# Reading a minibinder's interface with a PP2A regulatory subunit

The starting design is a 63-residue minibinder, a helix followed by four strands, and it has no reliably modelled position on its target. That target is the 55 kDa regulatory subunit B of serine/threonine-protein phosphatase 2A from Coregonus sp. 'balchen', or possibly one domain of it.

Target: MVCLSLACLRVFEEPEDPSTRSFFSEIISSISDIKFSHSGRFLMTRDYLTVKVWDLNMETRPVQTYQVHDYLRGKLCSLYENDCIFDKFECVWNGSDSVIMTGSYNNFFRMFDRNTKKDVTLEASRENSKPRAILKPRKEASKKILHSAWHPQENIIAVAASNNLYIFQDKVT

Starting binder: EDYPINILKQFKELLAKLFEEGPEYNLFDSEGNVIAKIILKKKDGKKIIEAEYKGKTYTYTVE

Co-folded model of the target and the binder:
Amino acid sequence: MVCLSLACLRVFEEPEDPSTRSFFSEIISSISDIKFSHSGRFLMTRDYLTVKVWDLNMETRPVQTYQVHDYLRGKLCSLYENDCIFDKFECVWNGSDSVIMTGSYNNFFRMFDRNTKKDVTLEASRENSKPRAILKPRKEASKKILHSAWHPQENIIAVAASNNLYIFQDKVT
Amino acid sequence: EDYPINILKQFKELLAKLFEEGPEYNLFDSEGNVIAKIILKKKDGKKIIEAEYKGKTYTYTVE
Repeated sequence: MVCLSLACLRVFEEPEDPSTRSFFSEIISSISDIKFSHSGRFLMTRDYLTVKVWDLNMETRPVQTYQVHDYLRGKLCSLYENDCIFDKFECVWNGSDSVIMTGSYNNFFRMFDRNTKKDVTLEASRENSKPRAILKPRKEASKKILHSAWHPQENIIAVAASNNLYIFQDKVT
Repeated sequence: EDYPINILKQFKELLAKLFEEGPEYNLFDSEGNVIAKIILKKKDGKKIIEAEYKGKTYTYTVE
């Protein structure tokens, strides 16, 4: 691909709010994953705290922003000292581009429905999944979900938590 | 049938990343039951998944 005929550079960037700038601003705004939607119309970006969905025709603001674990904003210094602030989380689209999924700490992962605006938080654990839990990330920096995948045709997801792989799908009754 | 193992083979991008991070994984279903033990190997330039499931070992080459 590396063709100079694509030299017209488009930059997807929100204007920075100076009132919220901190020492960590550049670190937490670093993009750890980027995915085109299956339709090709949208671009999704994950940074440390958020997932943003961009319309390819609107470079200056995302059409949607999802807070993944915003409560960590008050703990950035501790996360920096434990090297957790550099964790590179991924994000994925479901097959219909209607839901996005991304990982967090404590082996939690989150799914955001773009149409209904509802979300679900699940825990990847050796016990039954929980639909929602209060996140308490202070205990284990190693508990995190960085890698995940959504099956392109089926409502089936896989998440990786340390050396464990979890497969979630709808139950058939 | 071995539905979770057959599904895992379809997550090629995820598996490629897991090959970079570590050789061994435990596969769990949504209820937390251990289904299989997975070993990711690179041999002769090929990526190989070995799965131990119900006392048998299965090998799958990722293309």

None of these binders has been made or tested; all structures and binding effects are computed. Each trial mutates the best design so far and is compared with it.

## The helix and the first strand

Trial 1. Binder Q10 lies in the helix and G22 in the loop after it, neither with defined contacts. What would you expect from Q10→D/G22→K?

Result: Expect much stronger binding; both mutations are carried forward. D10 hydrogen-bonds to the target's H151, and K22 rests against the target's S162 and N163. Either could help settle the binder, and their contributions cannot be separated.

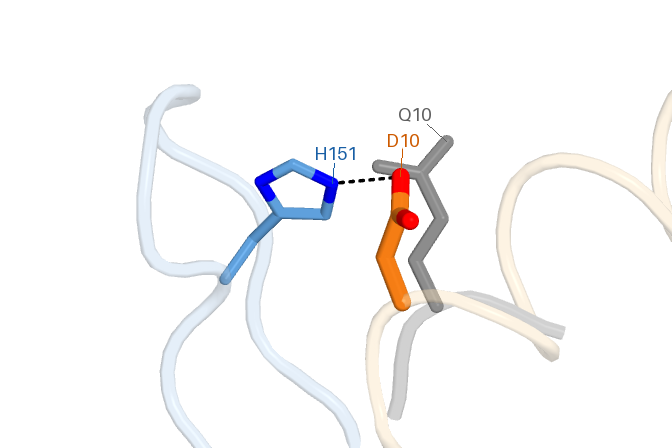
Q10→D beside the target's H151, with the old side chain gray, the new one orange and target residues blue. Here and below, any dashes link polar atoms that lie close in one sampled model; the text counts only contacts that most of the models share.

Trial 2. Binder L27, in the first strand, lies against the target's L165 and I167. Loop residue S30 makes backbone hydrogen bonds with the target's S129 and I167 and touches its F168. Would L27→R/S30→P lose grip?

Result: Yes, the predicted grip loosens greatly, leaving no reliable placement. Arginine brings charge to a hydrophobic patch, and proline lacks a backbone NH to donate. Either could be responsible.

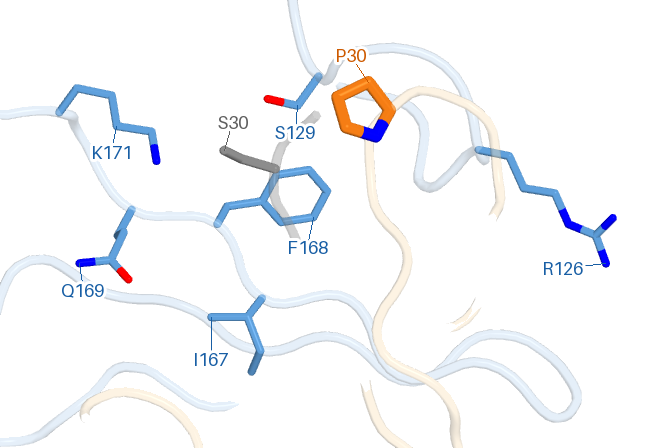
S30→P, laid onto the earlier design's pose, near the target's R126, S129, I167, F168 and Q169.

Trial 3. Binder F11, in the helix, nestles among the target's A149, W150, H151, I156 and A158, while L27 meets its L165 and I167. Does F11→Y/L27→I hold on as well as before?

Result: No, it is predicted to hold less well. I27 keeps leucine's partners. Y11 hydrogen-bonds to the backbone of the target's I156 but loses W150, and binder K17 and E21 no longer rest on the target's H147. The hydroxyl may displace the helix, though I27 could share the blame.

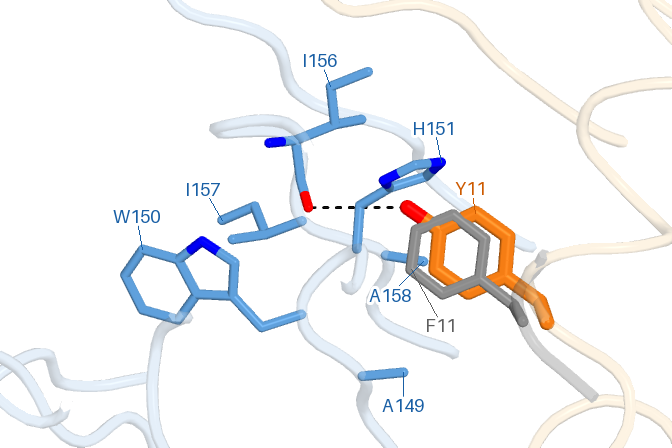
F11→Y among the target's A149, W150, H151, I156, I157 and A158.

Trial 4. Binder Y25, in the first strand, covers the target's N163, N164 and L165, and S30 sits by its S129, I167 and F168. Would Y25→S/S30→K bind better or worse?

Result: Far worse in the prediction, with no convincing pose. Serine gives up the broad surface of a ring, and lysine may fit poorly where a small residue sat. Neither effect is isolated.

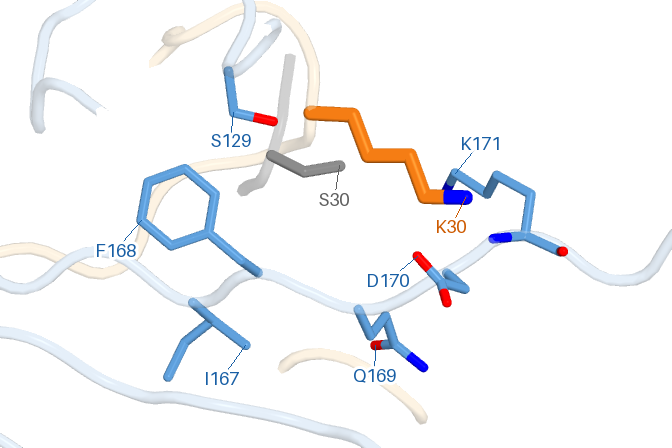
S30→K, laid onto the earlier design's pose, near the target's S129, I167, F168, Q169, D170 and K171.

## Along the helix and away from its contact face

Trial 5. Binder F19, in the helix, and Y60, in the fourth strand, have no lasting target contacts. Might F19→Y/Y60→F be expected to bind more poorly?

Result: No, it should bind better, and both mutations stay. Neither new residue engages the target. Elsewhere, binder I7 gains the target's H151 and I156, Y25 loses its L165, and K17 approaches its like-charged K35. The benefit may come indirectly, through the binder's own fold.

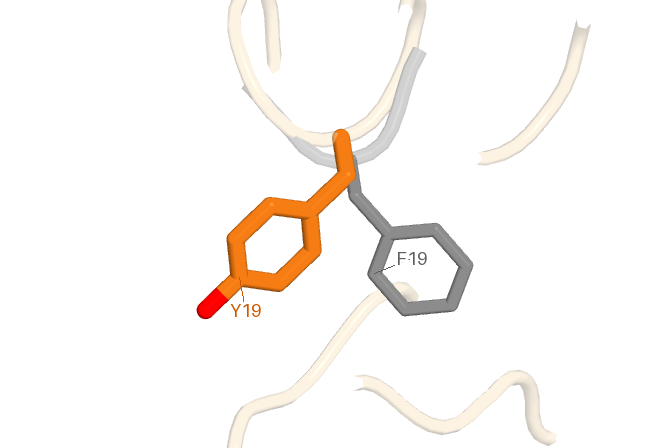
F19→Y, with no target residue close enough to draw.

Trial 6. In the binder's helix, I7 touches the target's H151 and I156, and L14 sits on its H147, S148, A149 and A158. Is binding preserved, improved or reduced following I7→T/L14→M?

Result: Sharply reduced in the model, which can no longer place the binder with confidence. Threonine is smaller and more polar than isoleucine, and methionine more flexible than leucine, so either may spoil a close hydrophobic fit.

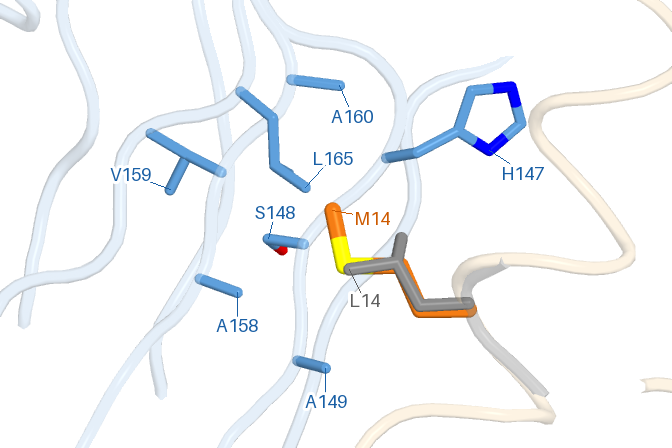
L14→M near the target's H147, S148, A149, A158, A160 and L165.

Trial 7. Binder K12 is in the helix but does not consistently reach the target. What would you expect from K12→L?

Result: Expect much weaker binding. L12 does not engage the target either. Binder I7 loses the target's H151 and I156, while F11 trades its W150 for I167. The helix may shift, but the contacts do not explain why.

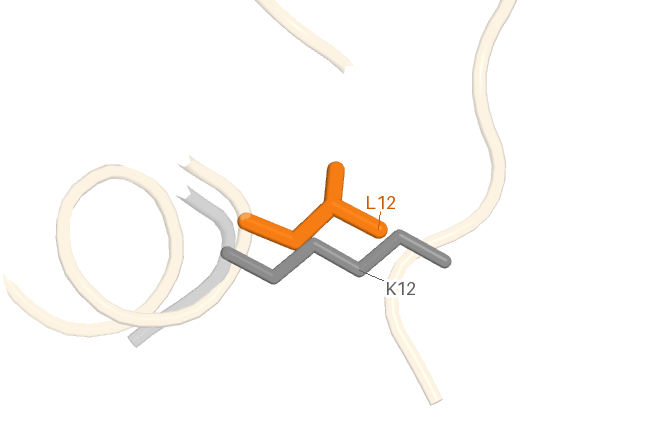
K12→L, with no target residue near enough to show.

Trial 8. Binder D10 rests against the target's H151 and hydrogen-bonds to it. If D10→W were made, would the binder lose grip?

Result: Yes, its computed grip loosens. W10 touches the target's H151 and I156 without the hydrogen bond, and binder I7 loses H151. The large ring may crowd this spot.

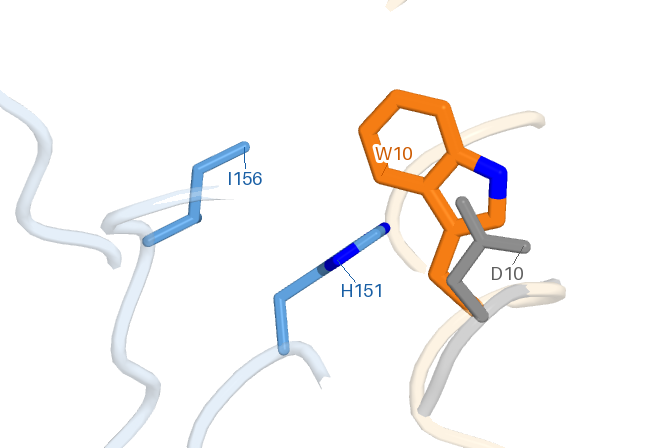
D10→W beside the target's H151 and I156.

Trial 9. Binder Y3, early in the helix, only grazes the target's I156 and Q169, and D10 bonds to its H151. Does Y3→D/D10→A hold on as well as before?

Result: Yes, about as well in the prediction, and the best design so far is unchanged. D3 makes no lasting contact, and A10 still touches the target's H151. Unless D3 compensates, the hydrogen bond is dispensable, suggesting that tryptophan's problem is bulk.

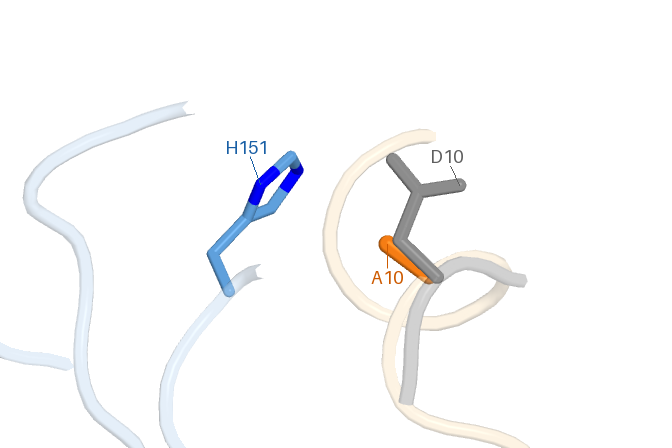
D10→A beside the target's H151.

Trial 10. Binder I7 meets the target's H151 and I156, and L18, further along the helix, meets its H147 and A160. Would I7→L/L18→V bind better or worse?

Result: Worse, as modelled. L7 keeps the target's I156 but exchanges H151 for I167, and the shorter V18 no longer reaches its A160. Shape seems to matter even among hydrophobic residues, though either mutation could cause the loss.

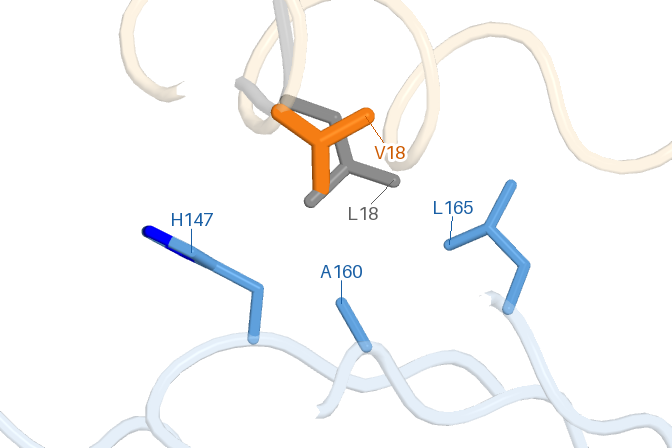
L18→V near the target's H147, A160 and L165.

## The helix meets the edge strand

Trial 11. Binder D10 bonds to the target's H151, and Y25 lies over its N163 and N164. Might D10→Q/Y25→A be expected to bind more poorly?

Result: Yes, far poorer binding is expected, with no dependable pose. Both variants that remove the Y25 ring fare this way, which points to its importance. However, this one also restores Q10 from the unplaced starting design.

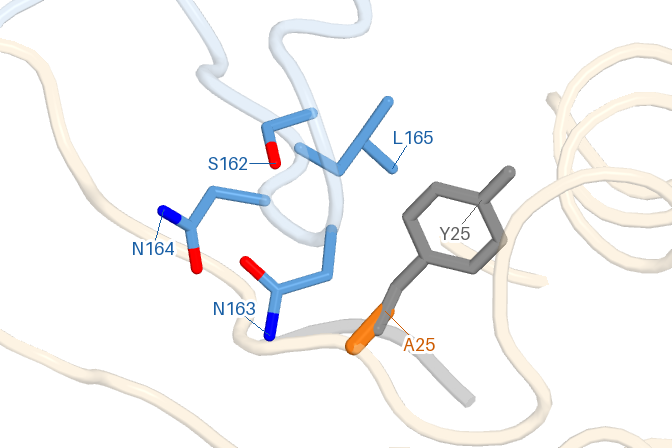
Y25→A near the target's S162, N163, N164 and L165.

Trial 12. Binder E21, at the end of the helix, touches and hydrogen-bonds to the target's H147. S30 pairs its backbone with the target's I167 and touches its F168. Is binding preserved, improved or reduced following E21→F/S30→A?

Result: Greatly reduced in the prediction. A30 keeps serine's contacts, whereas F21 touches the target's H147 without bonding to it. That makes position 21 the likelier cause.

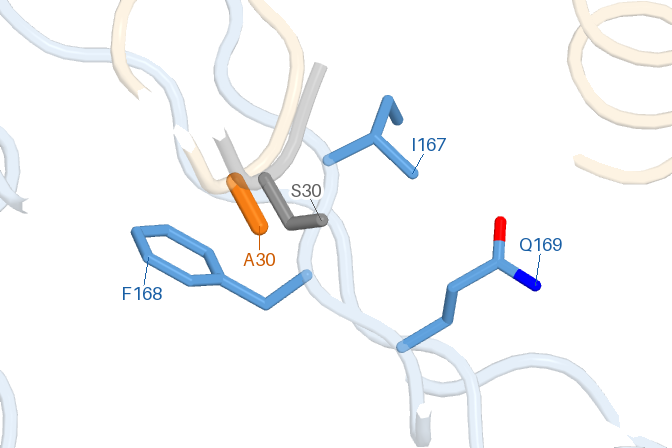
S30→A beside the target's I167, F168 and Q169.

Trial 13. What would you expect if E21→M alone were applied to the glutamate that bonds to the target's H147?

Result: Expect much weaker binding. M21 touches that histidine but makes no hydrogen bond, and binder L18 loses contact with it. Together with the phenylalanine variant, this suggests that H147 needs a polar partner here.

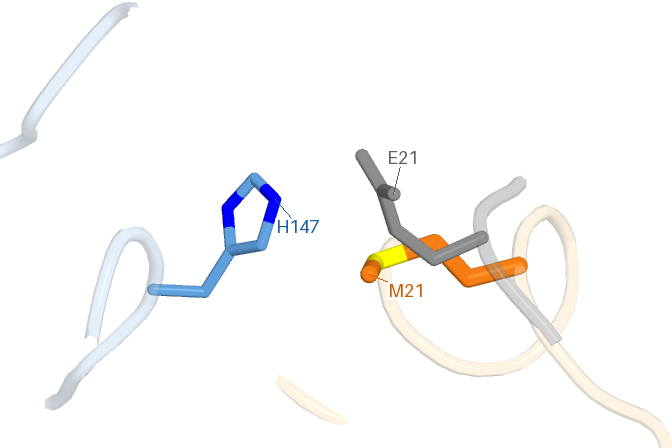
E21→M beside the target's H147.

Trial 14. Binder L15, in the helix, just brushes the target's L165, while L27 lies against its L165 and I167. Would L15→Y/L27→E lose grip?

Result: Yes, the modelled grip loosens severely, and the placement becomes uncertain. Both charges tried at position 27 accompany this outcome, as expected for a hydrophobic site. A bulkier Y15 may also interfere.

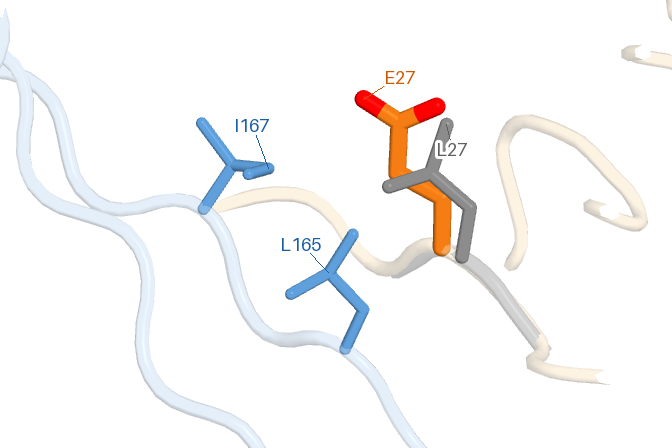
L27→E beside the target's L165 and I167.

## The binder's outer strands

Trial 15. Binder K37, in the second strand, has no persistent target contact. Does K37→Y hold on as well as before?

Result: Yes, and it is predicted to hold better, so Y37 is kept. It shows no stable contact in this model, but binder E24 gains a backbone hydrogen bond to the target's N163, and F11 reaches its I157. Tyrosine suits strands and may steady the sheet. Binder I7 loses the target's H151, so that contact appears optional.

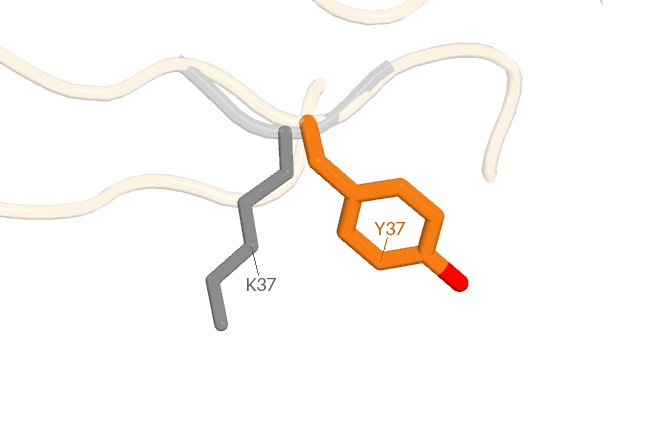
K37→Y, with no target residue close enough to draw.

Trial 16. Binder V62 and E63 close the fourth strand, with no regular target contacts. Would V62→I/E63→Q bind better or worse?

Result: Better, by prediction, and both are kept. Neither new residue engages the target, so the contacts offer no explanation.

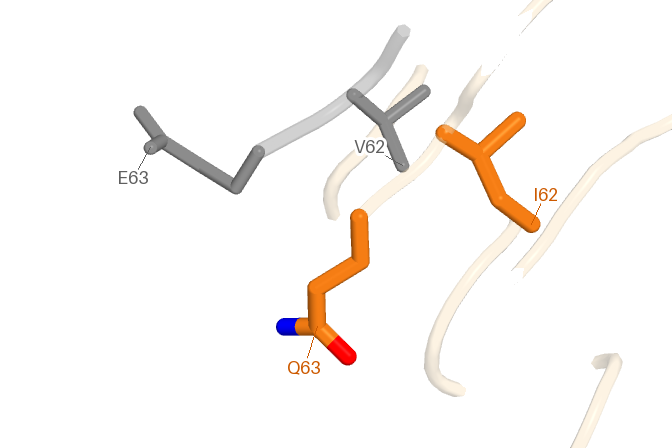
V62→I/E63→Q, with no target residue near enough to show.

## What the target wants

The best design overall carries Q10→D/F19→Y/G22→K/K37→Y/Y60→F/V62→I/E63→Q. It has a confidently modelled interface and is predicted to bind far better than the start.

Final binder: EDYPINILKDFKELLAKLYEEKPEYNLFDSEGNVIAYIILKKKDGKKIIEAEYKGKTYTFTIQ

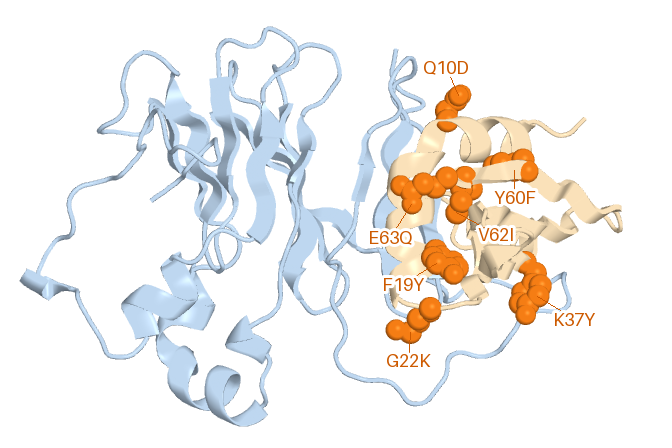
The final complex, with the target pale blue, the binder pale orange and side chains that differ from the start as orange spheres.

The predictions favor a helix with a closely fitted hydrophobic face. Binder I7 meets the target's I156, F11 and L14 cover the surface around its A149 and A158, and L18 reaches its H147, A160 and L165. Polar residues flank this face: binder E21 bonds to the target's H147, and K17 forms a salt bridge with its E90. Position 10, beside the target's H151, appears to suit a small residue such as aspartate or alanine.

They also favor an edge strand, with binder N26, F28 and S30 pairing backbone to backbone along the target's N163, L165 and I167. This stretch appears to want a ring at 25, leucine at 27 and a small residue at 30, although those positions are only tested in paired mutations. In the final model, binder Y37 also touches the target's I134, and E52 forms a salt bridge with its R132.

The clearest things to avoid, by prediction, are a hydrophobic replacement for binder E21, tryptophan at 10 and leucine at 12. Charge at 27 and reshaping of the helix's hydrophobic face also look risky. Positions away from the target deserve attention too, since mutations there move predicted binding in both directions.